Interviewer: A lone histidine sits among the acidic side chains of this helical site. The target is a putative toxin-antitoxin system toxin component of the PIN family, from an Anaerolineae bacterium.

Target sequence: MEIVALIDTNVWVSALINPHGFPAKTRDAWLAGRYKIVVSKPLLEELEDVLHRPRIQQKFGVTEAQAEELLLLITERATPVEISGELHLCRDPRDNCWKQPSSAVATRIVSRDEDITRDQELLAQLKKRRIKAVTVSRFLAELEE

Starting minibinder, 89 residues: EKSFVEELKERKRALLDALKSESSDKKSRKTLAKALEKTLKKFEKKYPHFKKNADSSSSEDGQDLFFAWAVLRFIRRLLRKLKEAEKNQ

The predicted pose of the binder on its target:
């Protein structure tokens, strides 16, 4: 019944860039209390870094105030988790070693990254831990049920 | 008798509102930054393990400590930007 999600950095960033897209609807569903999120310090640091890149602010019009407001909302409301291990199932040479929660608290990983959501070996490993890796659109469809 | 975390929430909200304002007075932003710097120093004195072990701080200490860690990072980031802006004047 209760959904606890780890939201990938690119989903948060996309939600700020396009306030009318599926990523923004995922954020809005969270703000409305439709599900809970988890966050780790490394994940928050990554999000901080990306949101403060000049390209994100200049090209897409994401203001510093919007970025800081989102970051603080996440820290106020998310359940913190520690990264105690890595799933070394990603094959991306750019070190896409996924910062996975070590606890069984999360039941969903929500990402736009097809390397994560279509990787059958990764999906099988996550399923053993009772975690579904889903696209944003699939996640929103699950919330409607 | 507000908790320290509740005081941090109020002060960060005021500073965030100042960031949103296009007509924000520079003197008012500097006054808020000085107050936040003083609050940061009080926090670091009260919780010195956060200063030394920020990356290794256990989130198992609870939601309030995680939030304080995040607000600390926010305050430091903003203070750095305010100092950089003064150098460019």
């Amino acid at each position: 019944m209760e959904i606890v999600a780890l939201i990938d950095t690119n989903v948060w960033v996309s939600a700020l860039i396009n306030p009318h897209g599926f990523p923004a609807k995922t954020r809005d569903a969270w703000l409305a209390g439709r599900y809970k999120i988890v966050v780790s310090k490394p994940l928050l640091e990554e999000l901080e870094d990306v949101l403060h890149r000049p390209r994100i602010q200049q090209k897409f019009g994401v203001t510093e105030a919007q970025a800081e407001e989102l970051l603080l909302l996440i820290t106020e409301r998310a359940t913190p988790v520690e990264i105690s291990g890595e799933l070394h199932l990603c094959r991306d040479p750019r070190d896409n070693c996924w910062k996975q929660p070590s606890s069984a608290v999360a039941t969903r990983i929500v990402s736009r990254d097809e390397d994560i959501t279509r990787d059958q070996e990764l999906l099988a490993q996550l399923k053993k831990r009772r975690i579904k890796a889903v696209t944003v659109s699939r996640f929103l469809a699950e919330l409607e049920e | 008798e507000k908790s320290f975390v509740e005081e941090l929430k109020e002060r960060k909200r005021a500073l965030l509102d100042a960031l949103k304002s296009e007509s924000s007075d520079k003197k008012s932003r500097k006054t808020l930054a000085k107050a936040l710097e003083k609050t940061l120093k009080k926090f670091e004195k009260k919780y010195p393990h956060f200063k030394k072990n920020a990356d290794s701080s256990s989130s198992e200490d609870g939601q309030d400590l995680f939030f304080a860690w995040a607000v600390l990072r926010f305050i430091r980031r903003l203070l750095r930007k305010l100092k950089e802006a003064e150098k460019n004047q």

How does the binder sit?

Designer: Its first and third helices lie against the target, reaching that histidine, H52. All structures and binding effects here are computed, not measured.

Interviewer: Binder D55, in a loop, sits near the like charge of target E45, and F67 rests on target T75 and E76. What does D55Q/F67Y do to affinity?

Designer: No discernible effect is predicted, so the starting design remains the incumbent. Y67 keeps the same partners, while Q55 only grazes target P80 and E82. Removing that repulsion brings no evident gain in this pairing.

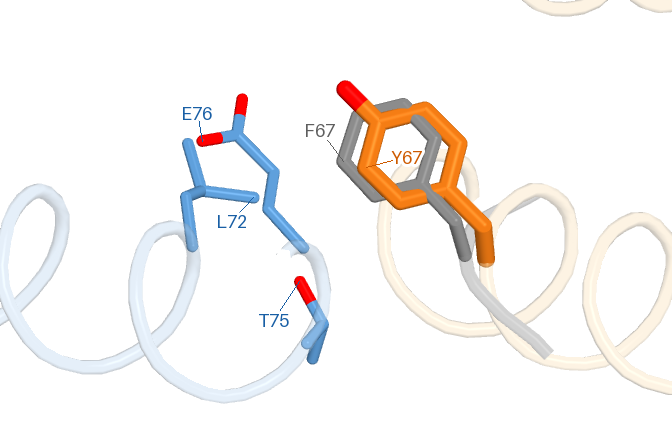
F67Y beside target L72, T75 and E76, with the old side chain gray, the new one orange and target residues blue. Only one of the repeated predictions is pictured each time, with dashes for its possible hydrogen bonds; the text counts only contacts that most of the models share.

Interviewer: W69 lies against target K41, L44 and E45, and A70 against T75. R77 forms salt bridges with target E48 and E68 and touches H52. True or false: W69F/A70Y/R77K strengthens binding.

Designer: False; predicted binding gets far weaker, with no reliable placement on the target. The smaller ring at 69 may cover too little, or tyrosine may crowd position 70, but the edits cannot be separated.

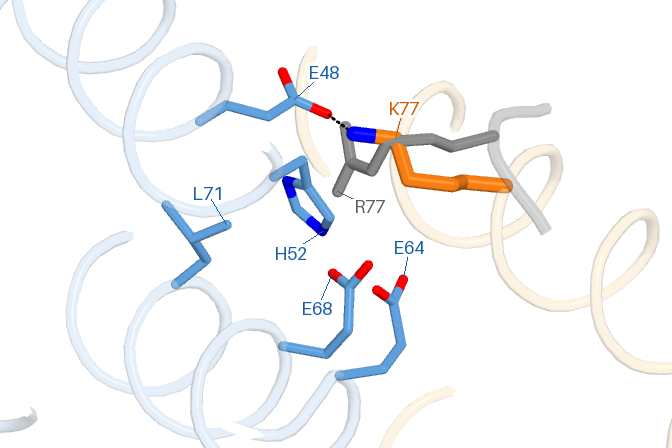
R77K with target E48, H52, E64 and E68.

Interviewer: F66 nestles among target V39, K41, T75 and P80. Would F66Y bind better or worse than the incumbent?

Designer: Far worse, by prediction, and the binding pose becomes uncertain. Only a hydroxyl is added, so this largely nonpolar pocket probably lacks room for it or a hydrogen-bond partner.

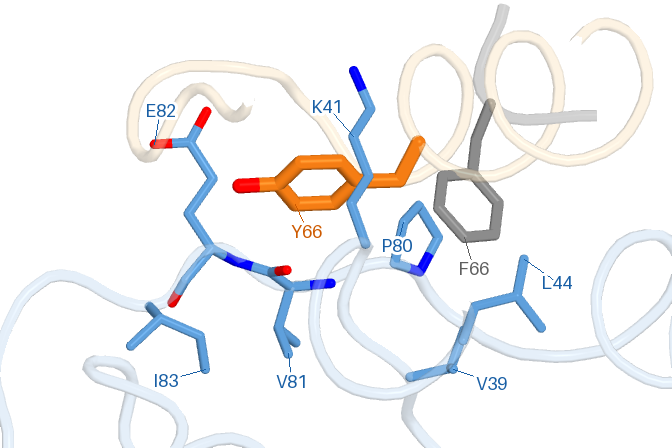
F66Y laid onto the earlier design's pose, near target V39, K41, L44 and P80.

Interviewer: K20 pairs with target E69, and F67 covers target T75 and E76. Does K20N/F67I raise, lower or preserve binding?

Designer: It lowers predicted binding. I67 retains both neighbours, but N20 merely brushes target A65 and E69, and binder S57 loses its backbone hydrogen bond to target K41. The missing salt bridge is a plausible cause.

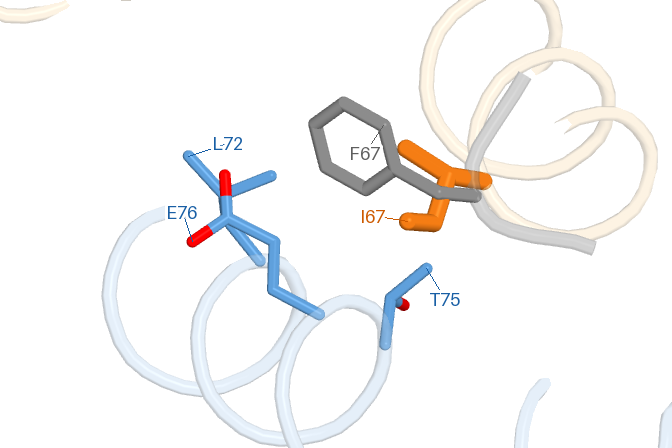
F67I beside target L72, T75 and E76.

Interviewer: A54 has no stable contact, E60 lies near the like charge of target E82, and R73 bridges to target E48. Evaluate A54P/E60L/R73W.

Designer: Computed affinity falls sharply, and no convincing complex emerges. Tryptophan cannot replace arginine's charge beside a glutamate, though the loop proline or the leucine could also be responsible.

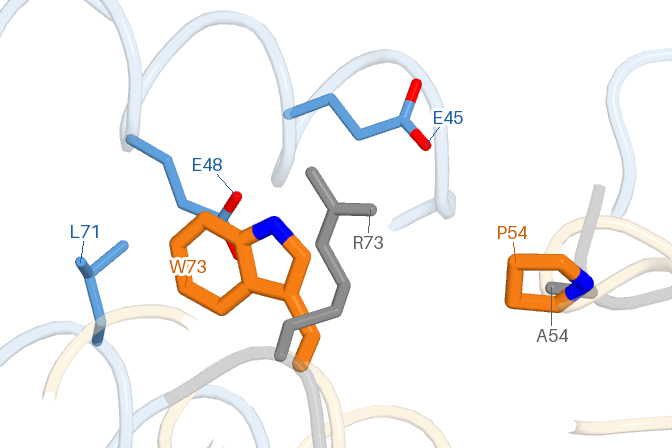
R73W and A54P laid onto the earlier design's pose, with target E45, E48 and L71.

Interviewer: G62 makes no lasting contact, and F67 still lies on target T75 and E76. True or false: G62R/F67T strengthens binding.

Designer: True, predicted binding improves, and this mutant becomes the incumbent. T67 sits on target T75, R62 skims P80, and binder F66 now also reaches target L44. A smaller neighbour may let F66 settle deeper, or arginine may steady the helix better than glycine.

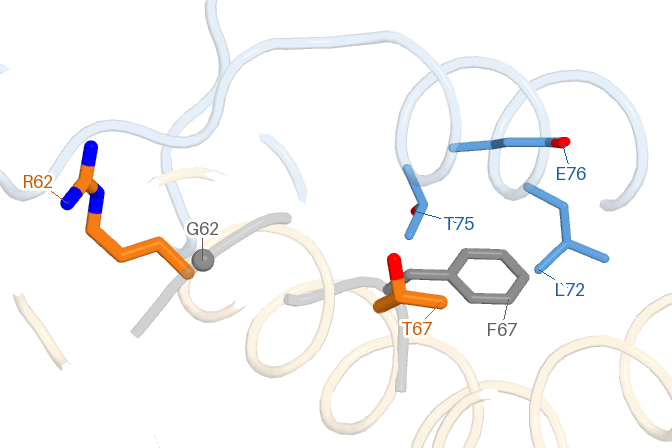
F67T and G62R, with target L72, T75 and E76.

Interviewer: Neither L15 nor D64 consistently touches the target. Would L15F/D64N bind better or worse?

Designer: Better in the model, so both edits carry forward. The new residues make no steady contact either, and binder K12 and F74 lose their respective links to target E76 and L72. The contacts don't explain the gain, though shedding a negative charge might suit this acidic surface.

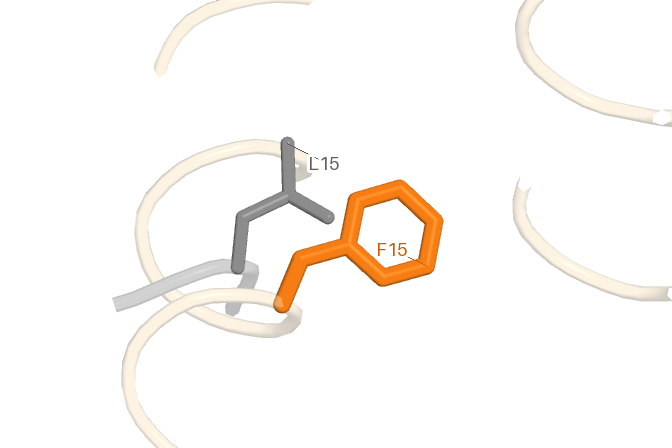
L15F, with no target residue close enough to draw.

Interviewer: L16 and F74 both lean on target E68. Does L16F/F74I raise, lower or preserve binding?

Designer: The prediction is that it lowers it. F16 spreads over target E68 and E69, while I74 hardly reaches E68. Binder K12 regains its salt bridge to target E76, but R13 and K20 lose theirs to target E76 and E69. The larger ring may be shifting the first helix.

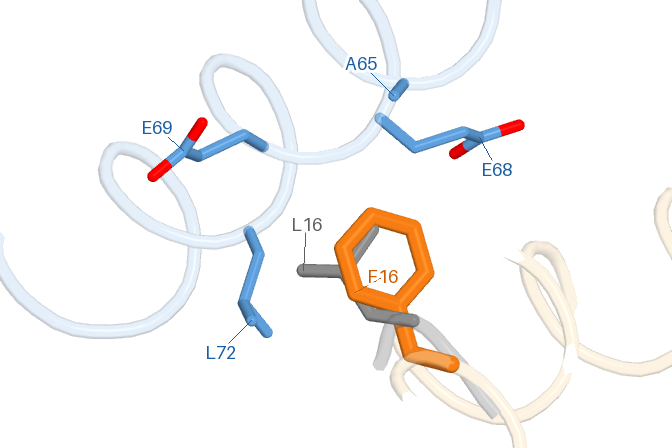
L16F among target A65, E68, E69 and L72.

Interviewer: What is the effect on affinity of F74G, which removes the ring lying on target E68?

Designer: Predicted affinity increases, giving a new incumbent. G74 scarcely meets that glutamate, but binder K12 now forms a salt bridge with it and L78 packs against it, while K9 reaches target E76. The ring was probably keeping better partners away from E68.

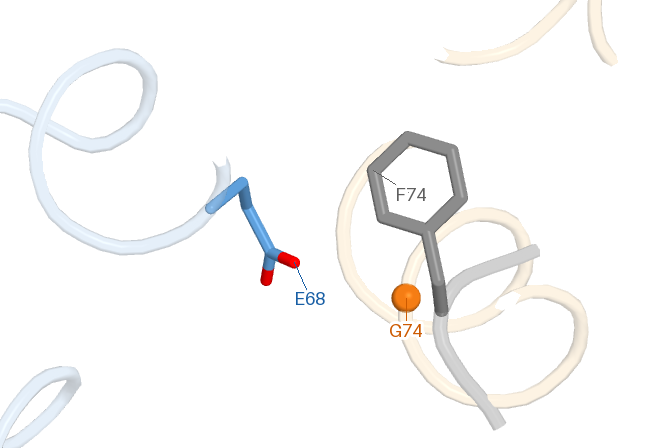
F74G beside target E68.

Interviewer: F66 fills the pocket of target V39, K41, L44, T75 and P80, and R73 pairs with target E45 and E48. True or false: F66L/R73Q strengthens binding.

Designer: False; modelled binding is much weaker, without a dependable pose. Leucine may underfill the pocket, and neutral glutamine cannot form salt bridges. Either could account for the loss.

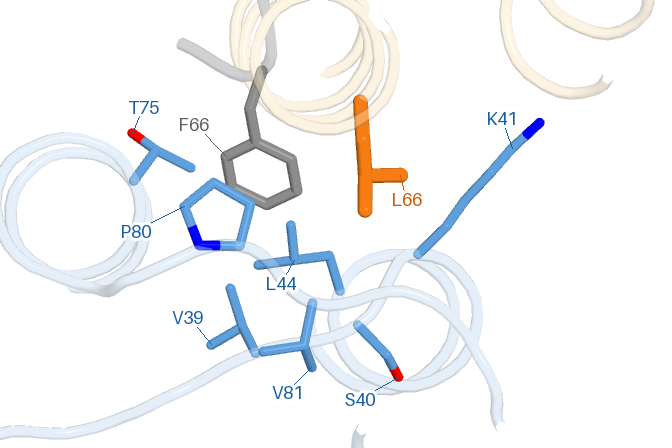
F66L among target V39, K41, L44, T75 and P80.

Interviewer: The binder's own L72 has no regular contact with the target. Is L72I better or worse than the incumbent?

Designer: Worse, as computed. I72 also stays off the target, and binder L16 adds a contact with target A65, which doesn't explain the decline. Isoleucine branches close to the backbone and may fit the helix less well.

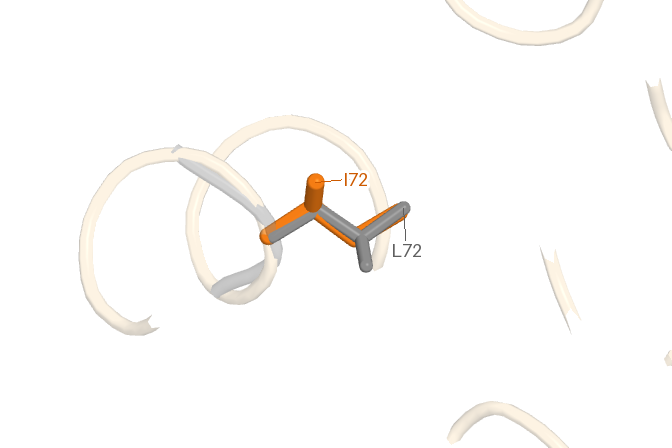
L72I, with no target residue within drawing range.

Interviewer: S3 lies off the interface, while R73 bridges target E45 and E48. Does S3E/R73N raise, lower or preserve binding?

Designer: It lowers predicted binding greatly. Neither new residue holds a target contact. Since position 3 had none to lose, the likelier cause is short, neutral asparagine leaving those glutamates unpaired.

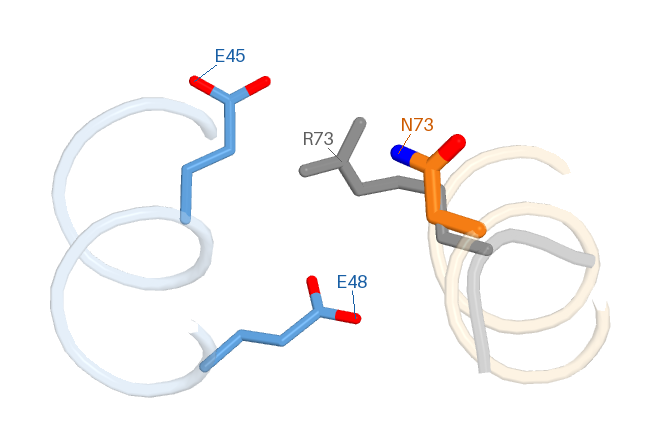
R73N near target E45 and E48.

Interviewer: A70 touches target T75, R73 pairs with target E45 and E48, and L78 rests on target E68. Evaluate A70L/R73A/L78E.

Designer: Expected affinity drops steeply, and the binder finds no clear placement. Each edit is suspect: leucine adds bulk at 70, alanine removes the positive charge, and E78 would face another acid.

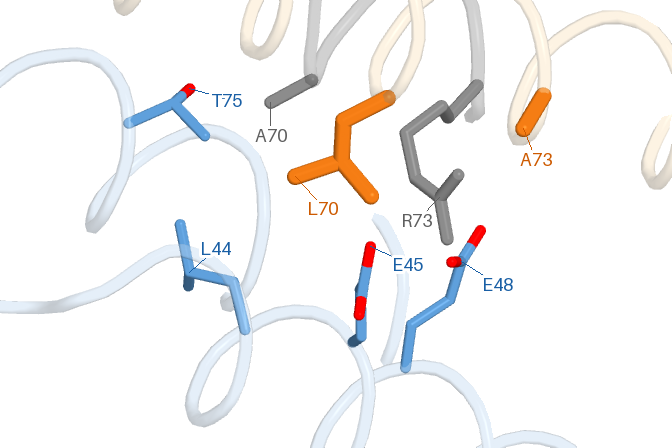
A70L and R73A, with target L44, E45, E48 and T75.

Interviewer: T67 sits on target T75, and K81 against target E64. True or false: T67L/K81M strengthens binding.

Designer: False; predicted binding is essentially unchanged, and the incumbent stays. L67 extends to target P80 and M81 keeps E64, but binder W69 loses touch with target K41 and E45. Gains and losses in packing may cancel.

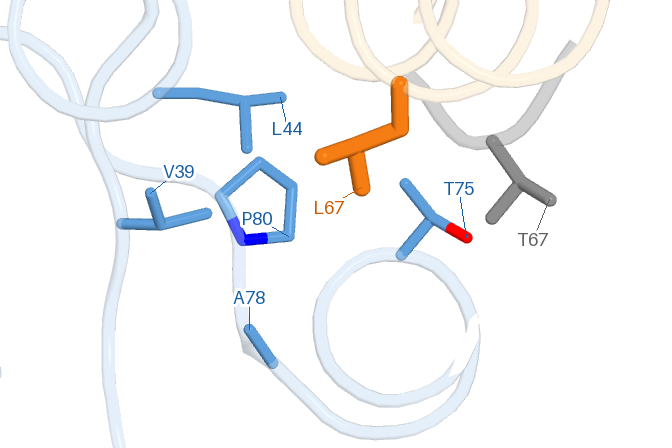
T67L near target V39, L44, T75, A78 and P80.

Interviewer: K20 touches target A65 and pairs with E69, while R73 pairs with target E45 and E48. Would K20I/R73S bind better or worse?

Designer: Much worse in the prediction, with no trustworthy pose. Both helices give up a positive charge facing acids, which probably undermines their attraction to the site.

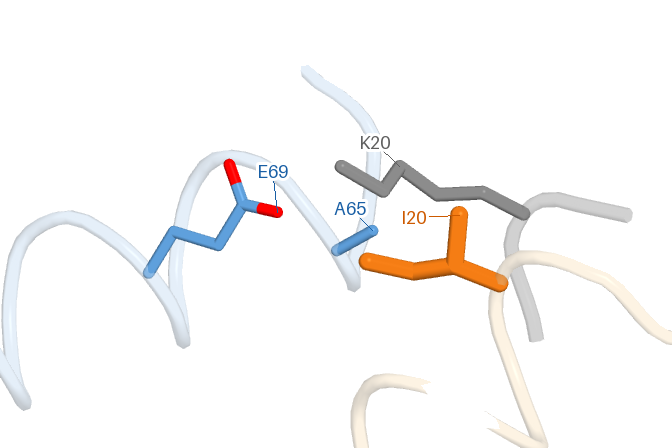
K20I beside target A65 and E69.

Interviewer: A70 rests on target T75, R77 bridges target E48 and E68 and touches H52, and K81 lies on target E64. Does A70G/R77K/K81N raise, lower or preserve binding?

Designer: It raises predicted binding, and this mutant takes over as incumbent. G70 lightly touches target L44 and T75. K77 pairs with target D49 while staying on H52, N81 hydrogen-bonds to target H52 and E64, and binder R73 also gains D49. Less bulk at 70 may let this polar network form, but no edit earns the credit alone.

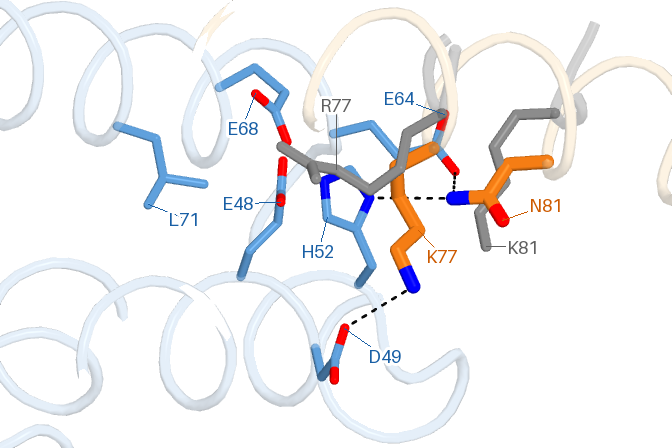
R77K and K81N, with target E48, D49, H52, E64 and E68.

Interviewer: A14 has no steady contact, K20 lies on target A65 and pairs with E69, and K77 engages target D49 and H52. How does A14V/K20Y/K77R affect affinity?

Designer: Computed affinity decreases. V14 stays off the target, and Y20 keeps only target A65. R77 bridges target E48 and E68 in place of D49 and hydrogen-bonds to H52, while binder K9, K12 and L19 each lose some contact. The lost E69 pairing may matter, since other mutants replacing K20 also decline.

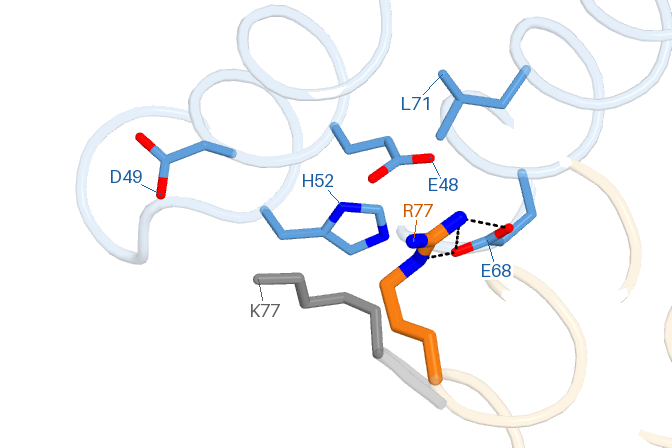
K77R with target E48, D49, H52 and E68.

Interviewer: Which design comes out best overall?

Designer: The one carrying L15F/G62R/D64N/F67T/A70G/F74G/R77K/K81N. It is predicted to bind far better than the start, with a confidently modelled interface.

Final sequence: EKSFVEELKERKRAFLDALKSESSDKKSRKTLAKALEKTLKKFEKKYPHFKKNADSSSSEDRQNLFTAWGVLRGIRKLLRNLKEAEKNQ

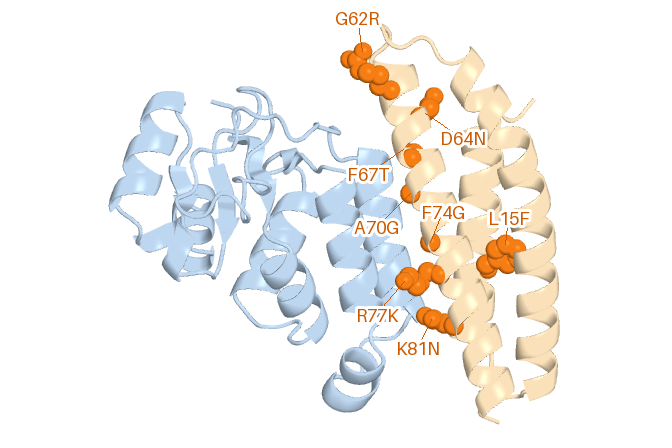
The final complex, with the target pale blue, the binder pale orange and side chains that differ from the start as orange spheres.

Interviewer: What does this target want from a binder?

Designer: The predictions favor hydrophobic anchors flanked by positive charges. Binder F66 fills the pocket around target V39, L44 and P80, with W69 alongside. R73 meets the acids around target E48, and every mutant replacing it fares far worse, although each carries other edits. On the first helix, K9, K12, R13 and K20 pair with target E68, E69 and E76.

They also favor glycine at binder 74 and, as a combination, glycine at 70, lysine at 77 and asparagine at 81, the latter pair meeting target H52. Position 67 seems tolerant, with threonine in the best design. Avoid tyrosine at 66 and isoleucine at 72, and be wary of bulk at 16 or 70 and of neutral replacements for K20 or R73.